An isoleucine, set between a cysteine and a glycine in the loop that follows the first short helix, is the landmark of this site on a Streptomyces ferredoxin. Ferredoxins are small iron-sulfur proteins that carry electrons. The site also takes in a run of acidic residues and a second loop with a cysteine followed by a proline.

The target sequence is MQIRIDHHTCIGSGQCVLTAPGVFTQDDDGYSELVPGGAATAARQQVQEAALSCPVQAIALGNGPPGD

The starting design, a 94-residue minibinder, is SNYNRAIVVQRLPGGYNIYYAVRYKKKVSKKKKKRLVKRVVRKVKKIHSGEIGVRVFKRRVTIILYGVSEKDVEKLVKILKKLGKKPPHIVIRQ

Structure prediction before any mutation:
Amino acid sequence: MQIRIDHHTCIGSGQCVLTAPGVFTQDDDGYSELVPGGAATAARQQVQEAALSCPVQAIALGNGPPGD
Amino acid sequence: SNYNRAIVVQRLPGGYNIYYAVRYKKKVSKKKKKRLVKRVVRKVKKIHSGEIGVRVFKRRVTIILYGVSEKDVEKLVKILKKLGKKPPHIVIRQ
Repeated sequence: MQIRIDHHTCIGSGQCVLTAPGVFTQDDDGYSELVPGGAATAARQQVQEAALSCPVQAIALGNGPPGD
Repeated sequence: SNYNRAIVVQRLPGGYNIYYAVRYKKKVSKKKKKRLVKRVVRKVKKIHSGEIGVRVFKRRVTIILYGVSEKDVEKLVKILKKLGKKPPHIVIRQ
């Protein structure tokens, strides 16, 4: 499962962290970031719910394994 | 000048959430961020009686109006626009 975060559009709402705290965190400026290793163990449905909850739709999911 | 701001309107079942986000180009004092929060809250409470969330970061403040009724959305957006001199970036999600 690939997760992409558009940091430029993020407004620091925290909705993704509230929905999937094992996958998402926020940095010191409120940008959404991936928890290291979180995507590998996360349920796809939980990540999809976090992406849908984002008010600016900054999160997108791919079908591949986590990649560099 | 020293910040950018955004207004996001998110439609949800049963109402709306409105987000007001201010991003500073340089770090600013906690007192400056608290003054911003107080100013915004005071203005929006003239119309919005629902819950208000506040998220404060080093260079960002995000204020969340939960459960906004449809009739109040346009009025609240207008209030938020007037809180700064630069036009905000506005996003409407249906």

All structures and outcomes here are predictions from a structural model, plausible but unverified by experiment. Each variant is built on the incumbent, the best design so far, and compared with it. Swaps always refer to the binder. The first incumbent is the starting design, which the model cannot place on the target with confidence.

Carrying V8L+R93K, the binder is predicted to interact with the target more weakly than the incumbent does. The swaps enlarge a hydrophobic side chain on the first strand and exchange one positive residue for another on the fifth. With no reliable placement before or after, contacts cannot explain the loss.

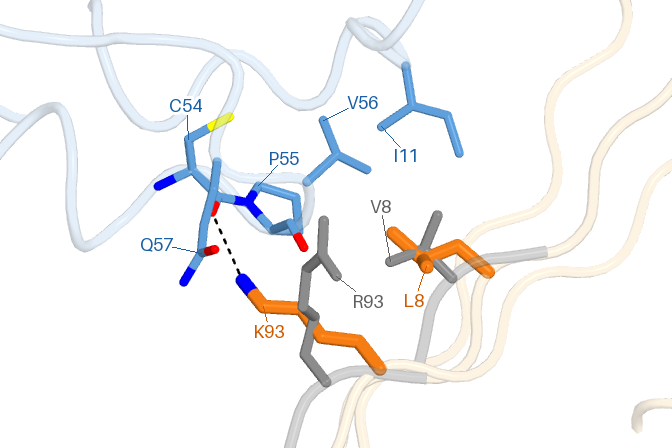
V8L and R93K near the target's I11, P55 and V56, with old side chains in gray, new ones in orange and target residues in blue. In every panel, a dashed line is a polar contact in that particular model; the description keeps to bonds found in a majority of the models.

If the binder is given Q10T+R60Q, it is predicted to bind worse. The pair shortens a polar side chain on the first strand and removes a charge from the fourth. The binding position remains uncertain, so neither change can be tied to a contact.

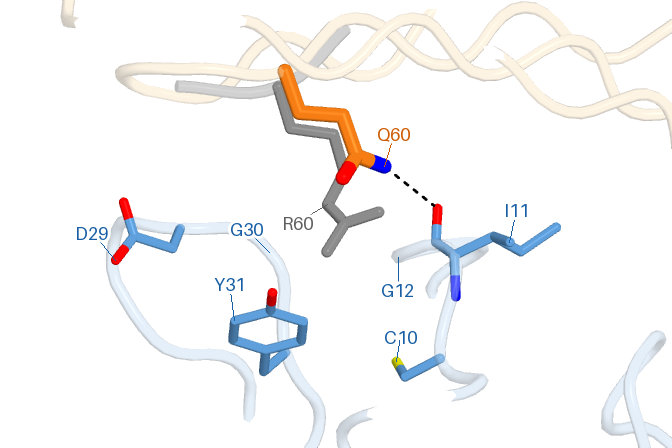
R60Q beside the target's C10, I11, D29 and Y31.

In silico, R23F+I64L should lower affinity. An aromatic ring replaces a charge on the second strand, and a hydrophobic side chain on the fourth shifts its branch point. Again there is no dependable complex to interpret.

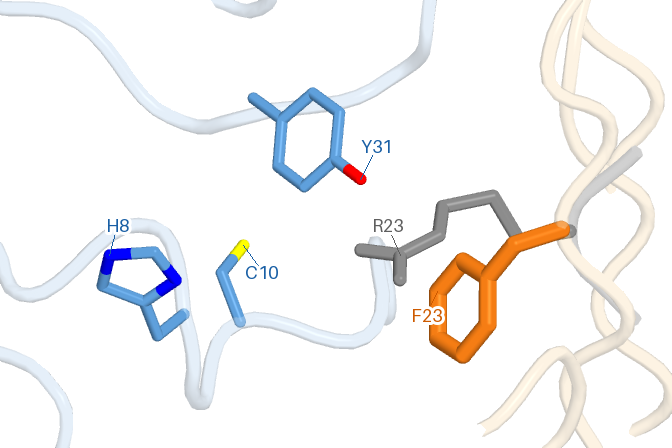
R23F beside the target's H8, C10 and Y31.

With R59K+R93Y, the modelled interaction is weaker than the incumbent's. Loop position 59 stays positive while strand position 93 becomes aromatic. The binder still has no settled place on the target, and the starting design stands.

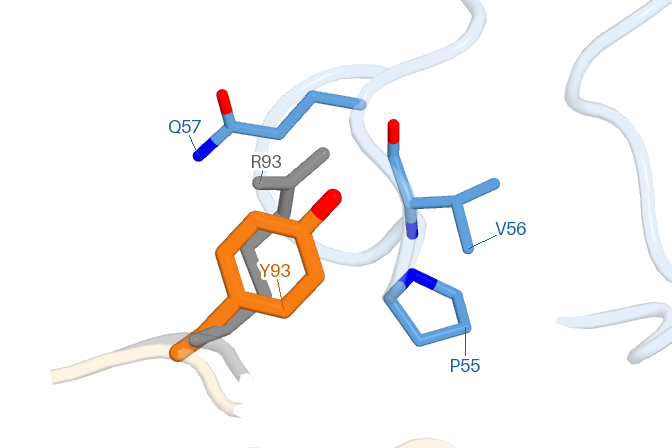
R93Y beside the target's P55, V56 and Q57.

Given L12K+T62V, the binder is expected to bind far better. It now takes up a defined position, with V62 on the fourth strand resting against the target's G12. Valine is about the shape of threonine but has a methyl in place of the hydroxyl. Glycine leaves its backbone open to close approach, and a small nonpolar group can cover it without burying an unpaired hydroxyl. K12, on the binder's first strand, makes no lasting contact, though it could help by replacing an exposed hydrophobe or adding charge opposite an acidic target. The two contributions cannot be separated. This variant becomes the incumbent.

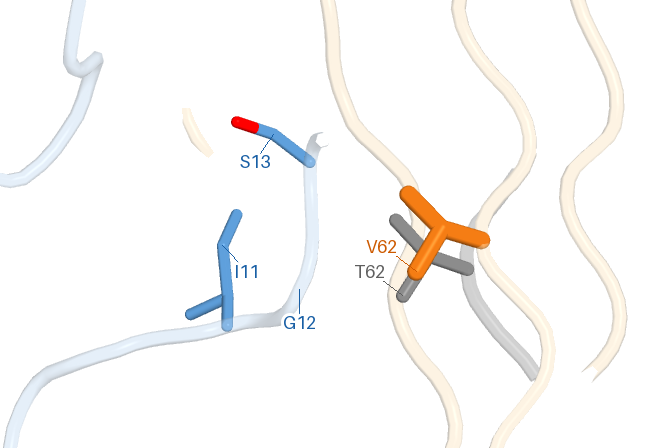
T62V beside the target's I11, G12 and S13.

The model expects Q10M+F57Y to lower affinity sharply. In the incumbent, the binder's Q10 hydrogen-bonds to the backbone of the target's S53 and leans on its P55. The binder's F57, on the third strand, lies across the target's Q26, D28, D29 and G30. After the swaps, the complex is no longer predicted with confidence. Methionine lacks glutamine's amide and tyrosine adds a hydroxyl that may not fit, so either could be responsible.

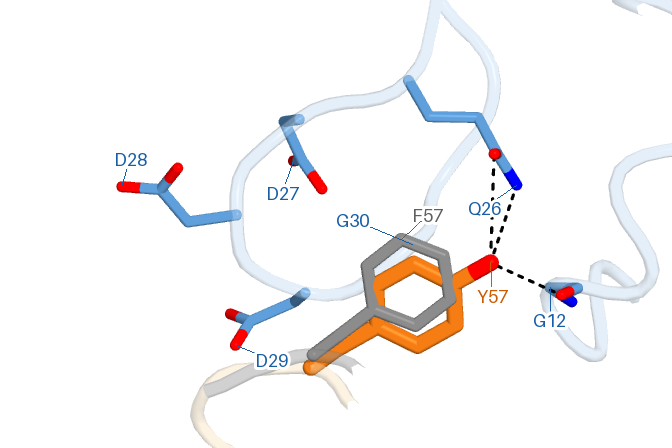
F57Y beside the target's G12 and the stretch from Q26 to G30.

Carrying Y24R+R93N, the binder forms a stronger predicted interaction than the incumbent. R93 lay against the target's Q57, whereas N93 hydrogen-bonds to the backbone of the target's P55. A short amide plausibly suits that backbone better than a long, flexible arginine. The binder's R55 also gains contact with the target's G14. Loop position 24 has no persistent contact as either residue, although its new charge may contribute. Both swaps join L12K+T62V in the incumbent.

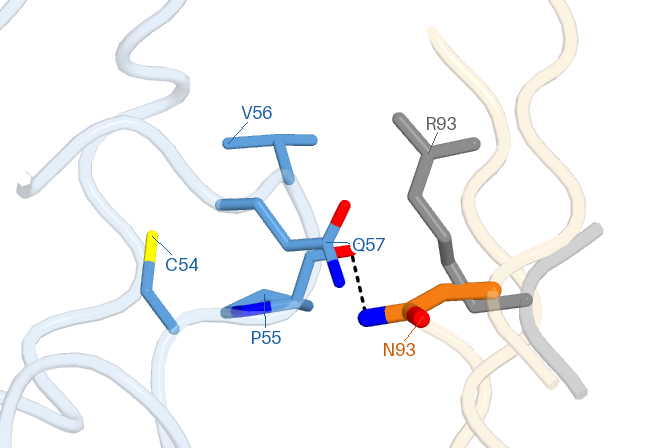
R93N beside the target's C54, P55, V56 and Q57.

If the binder receives R55V+F57W, it is predicted to bind far worse. R55, on the third strand, had touched the target's G14 and hydrogen-bonded to its Q26, and F57 had covered the acidic stretch alongside. The model now cannot settle on a placement. Valine cannot make the side-chain hydrogen bond, and tryptophan may be too large for the space phenylalanine occupies.

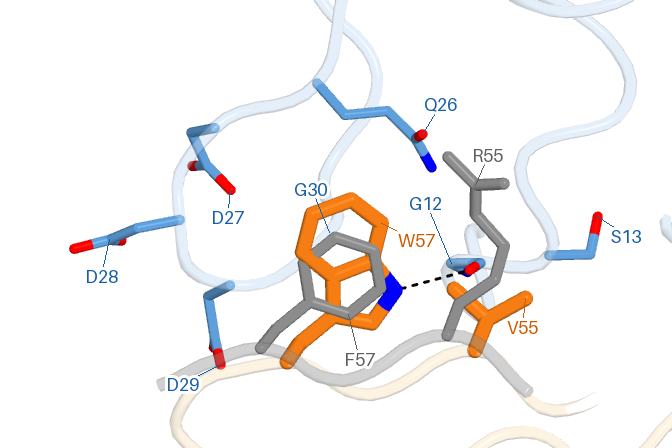
R55V and F57W beside the target's G12, S13 and Q26 to G30.

In silico, Y3F+Q10R should reduce affinity. R10 still lies on the target's P55, but bonds to the backbone of L52 and C54 instead of S53. In the binder's opening loop, F3 loses the contact Y3 had with the target's I11. The binder's Y19 also comes away from I11, while its S1 gains a backbone bond to the target's C10. The new hydrogen bonds apparently do not make up for poorer coverage of the isoleucine.

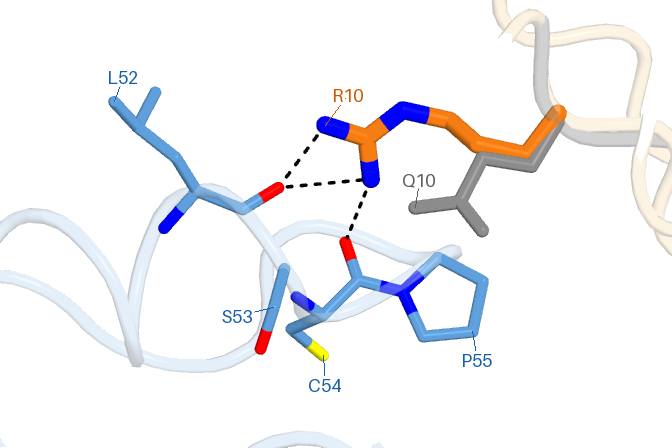
Q10R beside the target's L52, S53, C54 and P55.

With Y19F+V28I, the predicted interaction roughly matches the incumbent's. On the second strand, F19 meets the same target residues as Y19, namely I11, S13, Q15 and P55, which suggests that the ring matters more than the hydroxyl. Loop position 28 has no sustained contact either way. The binder's Y66 picks up a hydrogen bond to the target's Q15 with no evident net benefit, and neither swap is kept.

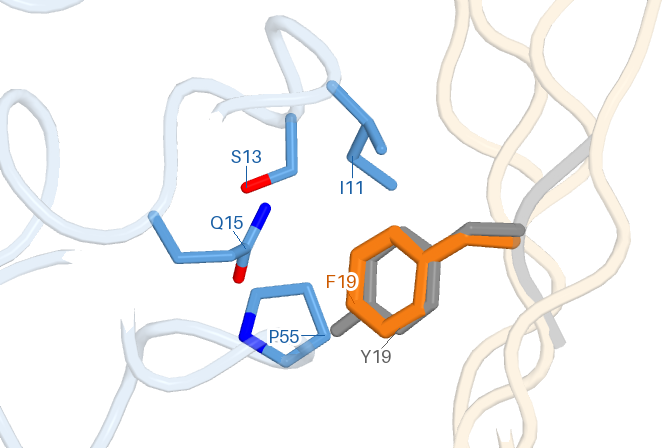
Y19F beside the target's I11, S13, Q15 and P55.

Given R55Y+F57H, the binder is expected to bind much worse. The contacts these positions made with the target's G14, Q26 and D28 to G30 give way to an uncertain placement. Tyrosine removes a flexible positive side chain near the acidic stretch, and histidine offers a smaller, more polar ring than phenylalanine. An aromatic residue at 57 does not seem sufficient, though the paired swap clouds that reading.

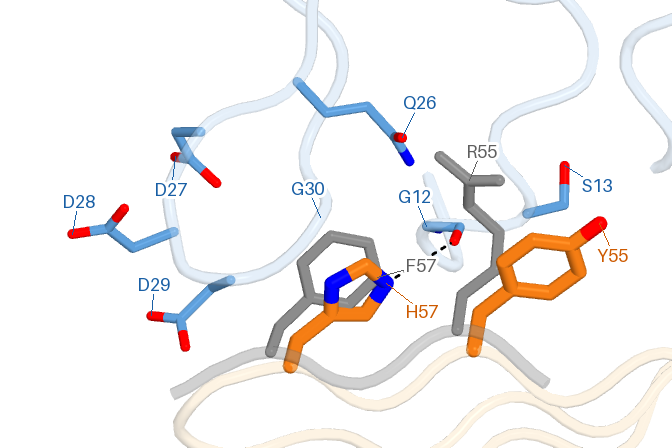
R55Y and F57H beside the target's G12, S13 and Q26 to G30.

By the model's estimate, Y19F+A21S should leave affinity about unchanged. F19 again keeps the tyrosine's contacts. On the same strand, A21 only grazed the target's I11, while S21 sits against it and hydrogen-bonds to its backbone. The binder's S1 gains bonds to the target's C10 and Y31, but its R60 stops packing against Y31. Gains and losses may cancel, and the incumbent stays.

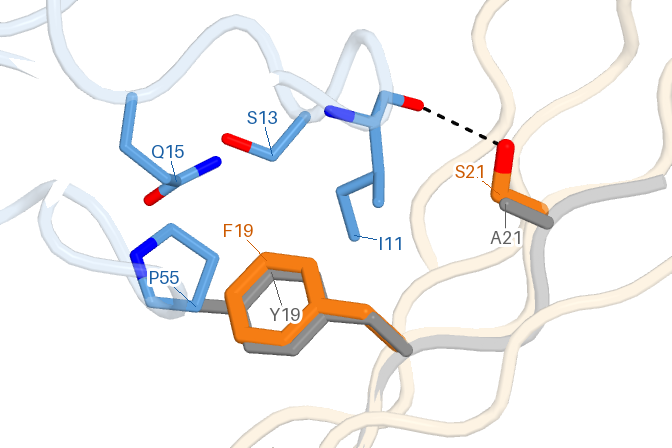
Y19F and A21S beside the target's I11, S13, Q15 and P55.

Carrying F57V+R59M, the binder makes a far weaker modelled interaction than the incumbent. V57 reaches only the target's G30, giving up Q26, D28 and D29. M59 contacts the target's D28 and D29 and bonds backbone to backbone with D28, but cannot form R59's salt bridge to D29. The binder's R23 takes up a salt bridge there, and V62 gains the target's S13, yet R55 leaves the target's G14 and R60 leaves its Y31. Losing the ring and the charge together appears to loosen this whole side of the interface.

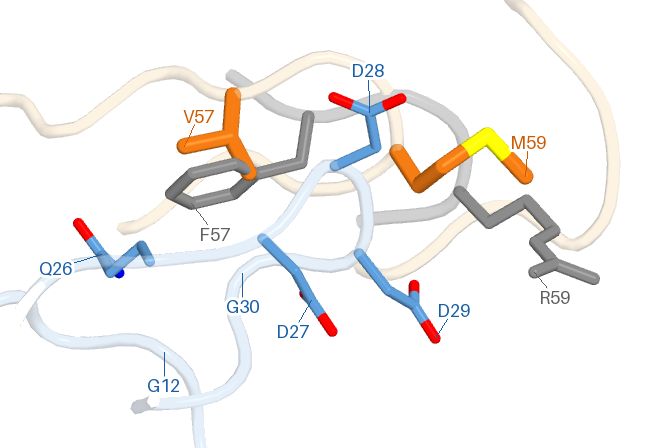
F57V and R59M beside the target's G12 and Q26 to G30.

If given Q10L+I64L, the binder is predicted to bind far worse. L10 still rests on the target's P55 but has no amide to bond with the backbone of S53. The binder's Y19 slips off the target's I11, although its S1 gains bonds to the target's H7, C10 and Y31. Position 64 only brushes the target's S13 and Q15 as either residue, so the lost polar anchor at 10 is the likelier cause.

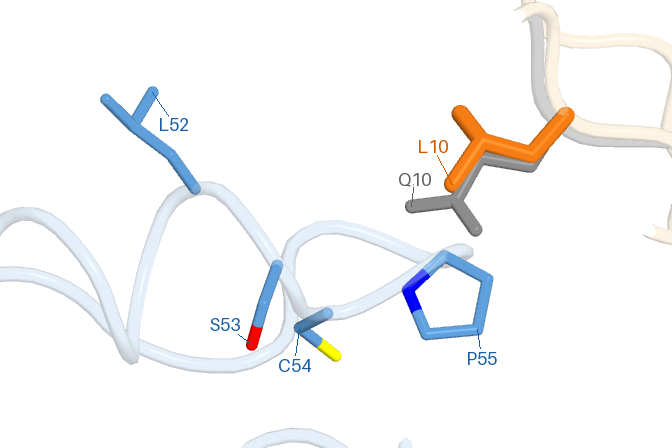
Q10L beside the target's L52, S53, C54 and P55.

In silico, A21S+N93T should weaken binding. S21 again bonds to the backbone of the target's I11, and T93 keeps a hydrogen bond to the backbone of its P55. The binder's S1 and R60 gain contacts as well, so the contacts do not explain the decline. Since A21S made no net difference alongside Y19F, suspicion falls on the threonine, without proof.

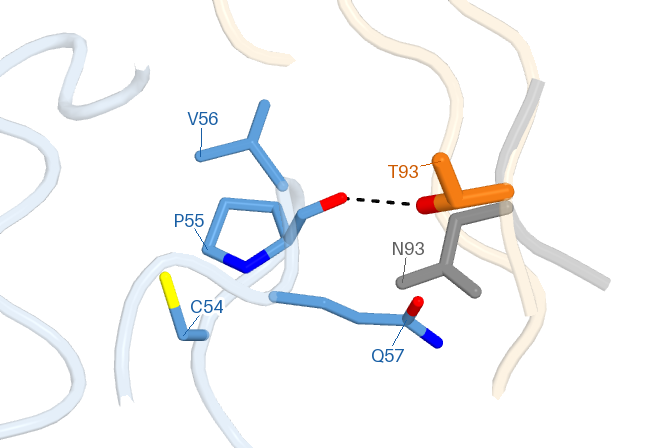
N93T beside the target's C54, P55, V56 and Q57.

With R60Q+I64G, the computed interaction is much weaker than the incumbent's. R60 hydrogen-bonded to the backbone of the target's C10 and I11, lay along I11 and Y31, and bonded to Y31 too. Q60 bonds to the backbone of I11 and D29 but loses that packing, and the binder's R23 moves in on C10 and Y31. Arginine's length and broad hydrogen-bonding tip seem hard to replace here. G64 also gives up a light touch on the target's S13 and Q15, and glycine may destabilize the strand.

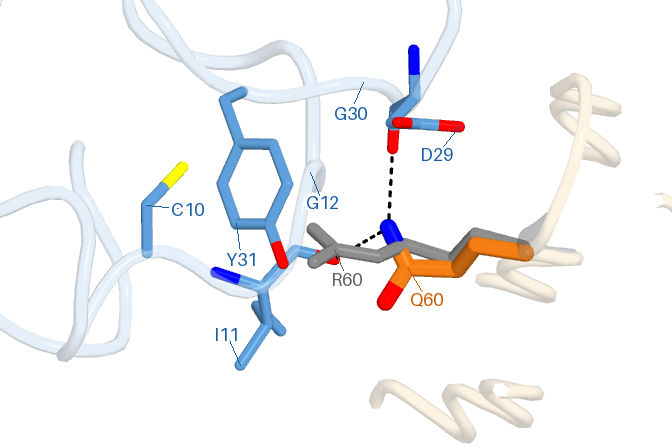
R60Q beside the target's C10, I11, D29 and Y31.

Given A21L+R55M, the binder is expected to bind far worse. L21 makes fuller contact with the target's I11 than alanine did. M55 lies on the target's S13 and G14 but drops the hydrogen bond to Q26, and the binder's V62 lifts off the target's G12. The larger leucine may prop the surfaces apart, or the arginine's bond and charge may be missed.

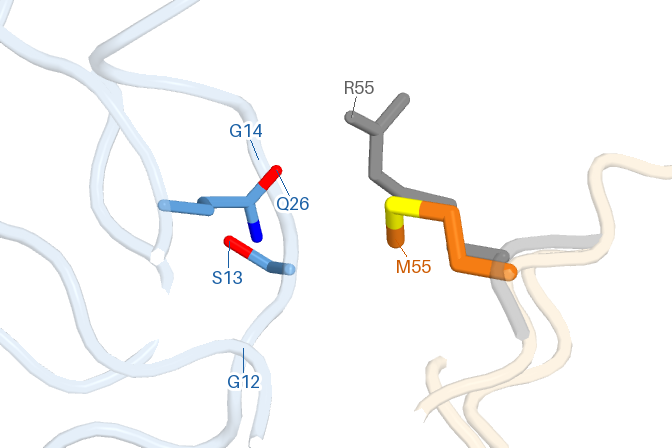
R55M beside the target's G12, S13, G14 and Q26.

The model indicates that R59K+Y66I should lower affinity. K59 keeps the backbone hydrogen bond and packing with the target's D29 but loses the salt bridge, perhaps because lysine is shorter and has a narrower charged tip. On the fourth strand, I66 gives up the tyrosine's faint contact with the target's Q15 and L18. Either loss could contribute, and the incumbent stands.

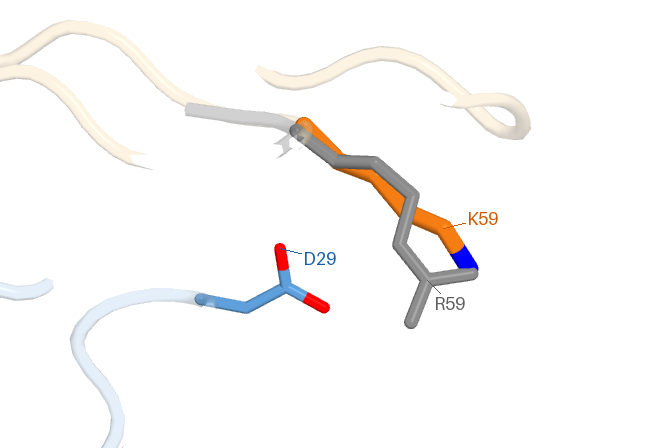
R59K beside the target's D29.

The best design overall carries L12K+Y24R+T62V+R93N. It has a confidently modelled interface and is predicted to bind far better than the starting design.

Its sequence is SNYNRAIVVQRKPGGYNIYYAVRRKKKVSKKKKKRLVKRVVRKVKKIHSGEIGVRVFKRRVVIILYGVSEKDVEKLVKILKKLGKKPPHIVINQ

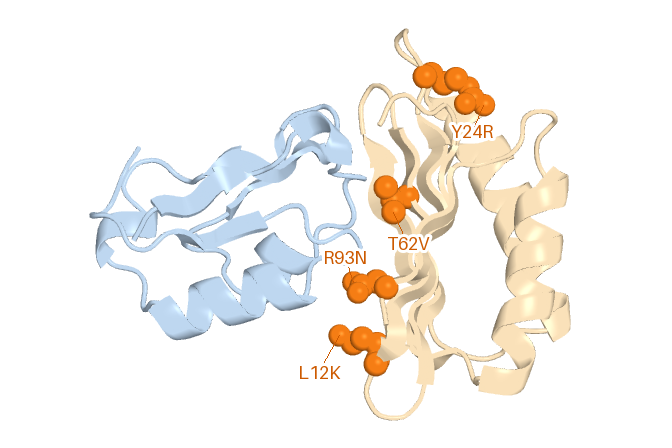
The whole final complex, with the target in pale blue, the binder in pale orange and side chains that differ from the start as orange spheres.

The predictions favor a binder that surrounds the target's I11, here with Y3, V8, Y19 and R60, and lays a small nonpolar side chain such as V62 on the target's G12. Tyrosine and phenylalanine both appear to serve at binder position 19. Around the target's P55, the predictions favor amides that bond to backbone, with glutamine at binder position 10 and asparagine at 93. Along the target's Q26 to Y31, they favor phenylalanine at binder position 57, flanked by arginines: R55 for the target's Q26, R59 for its D29, and R60 for its Y31 and the backbone of C10 and I11.

Every swap came in a pair, so these preferences are inferences. The predictions argue against resizing F57 or making it more polar, against a hydrophobe at binder position 10, and against replacing those arginines, even with lysine at 59. Extra hydrogen bonds at the binder's N-terminus bring no evident gain, and are a poor trade for contact with the target's I11.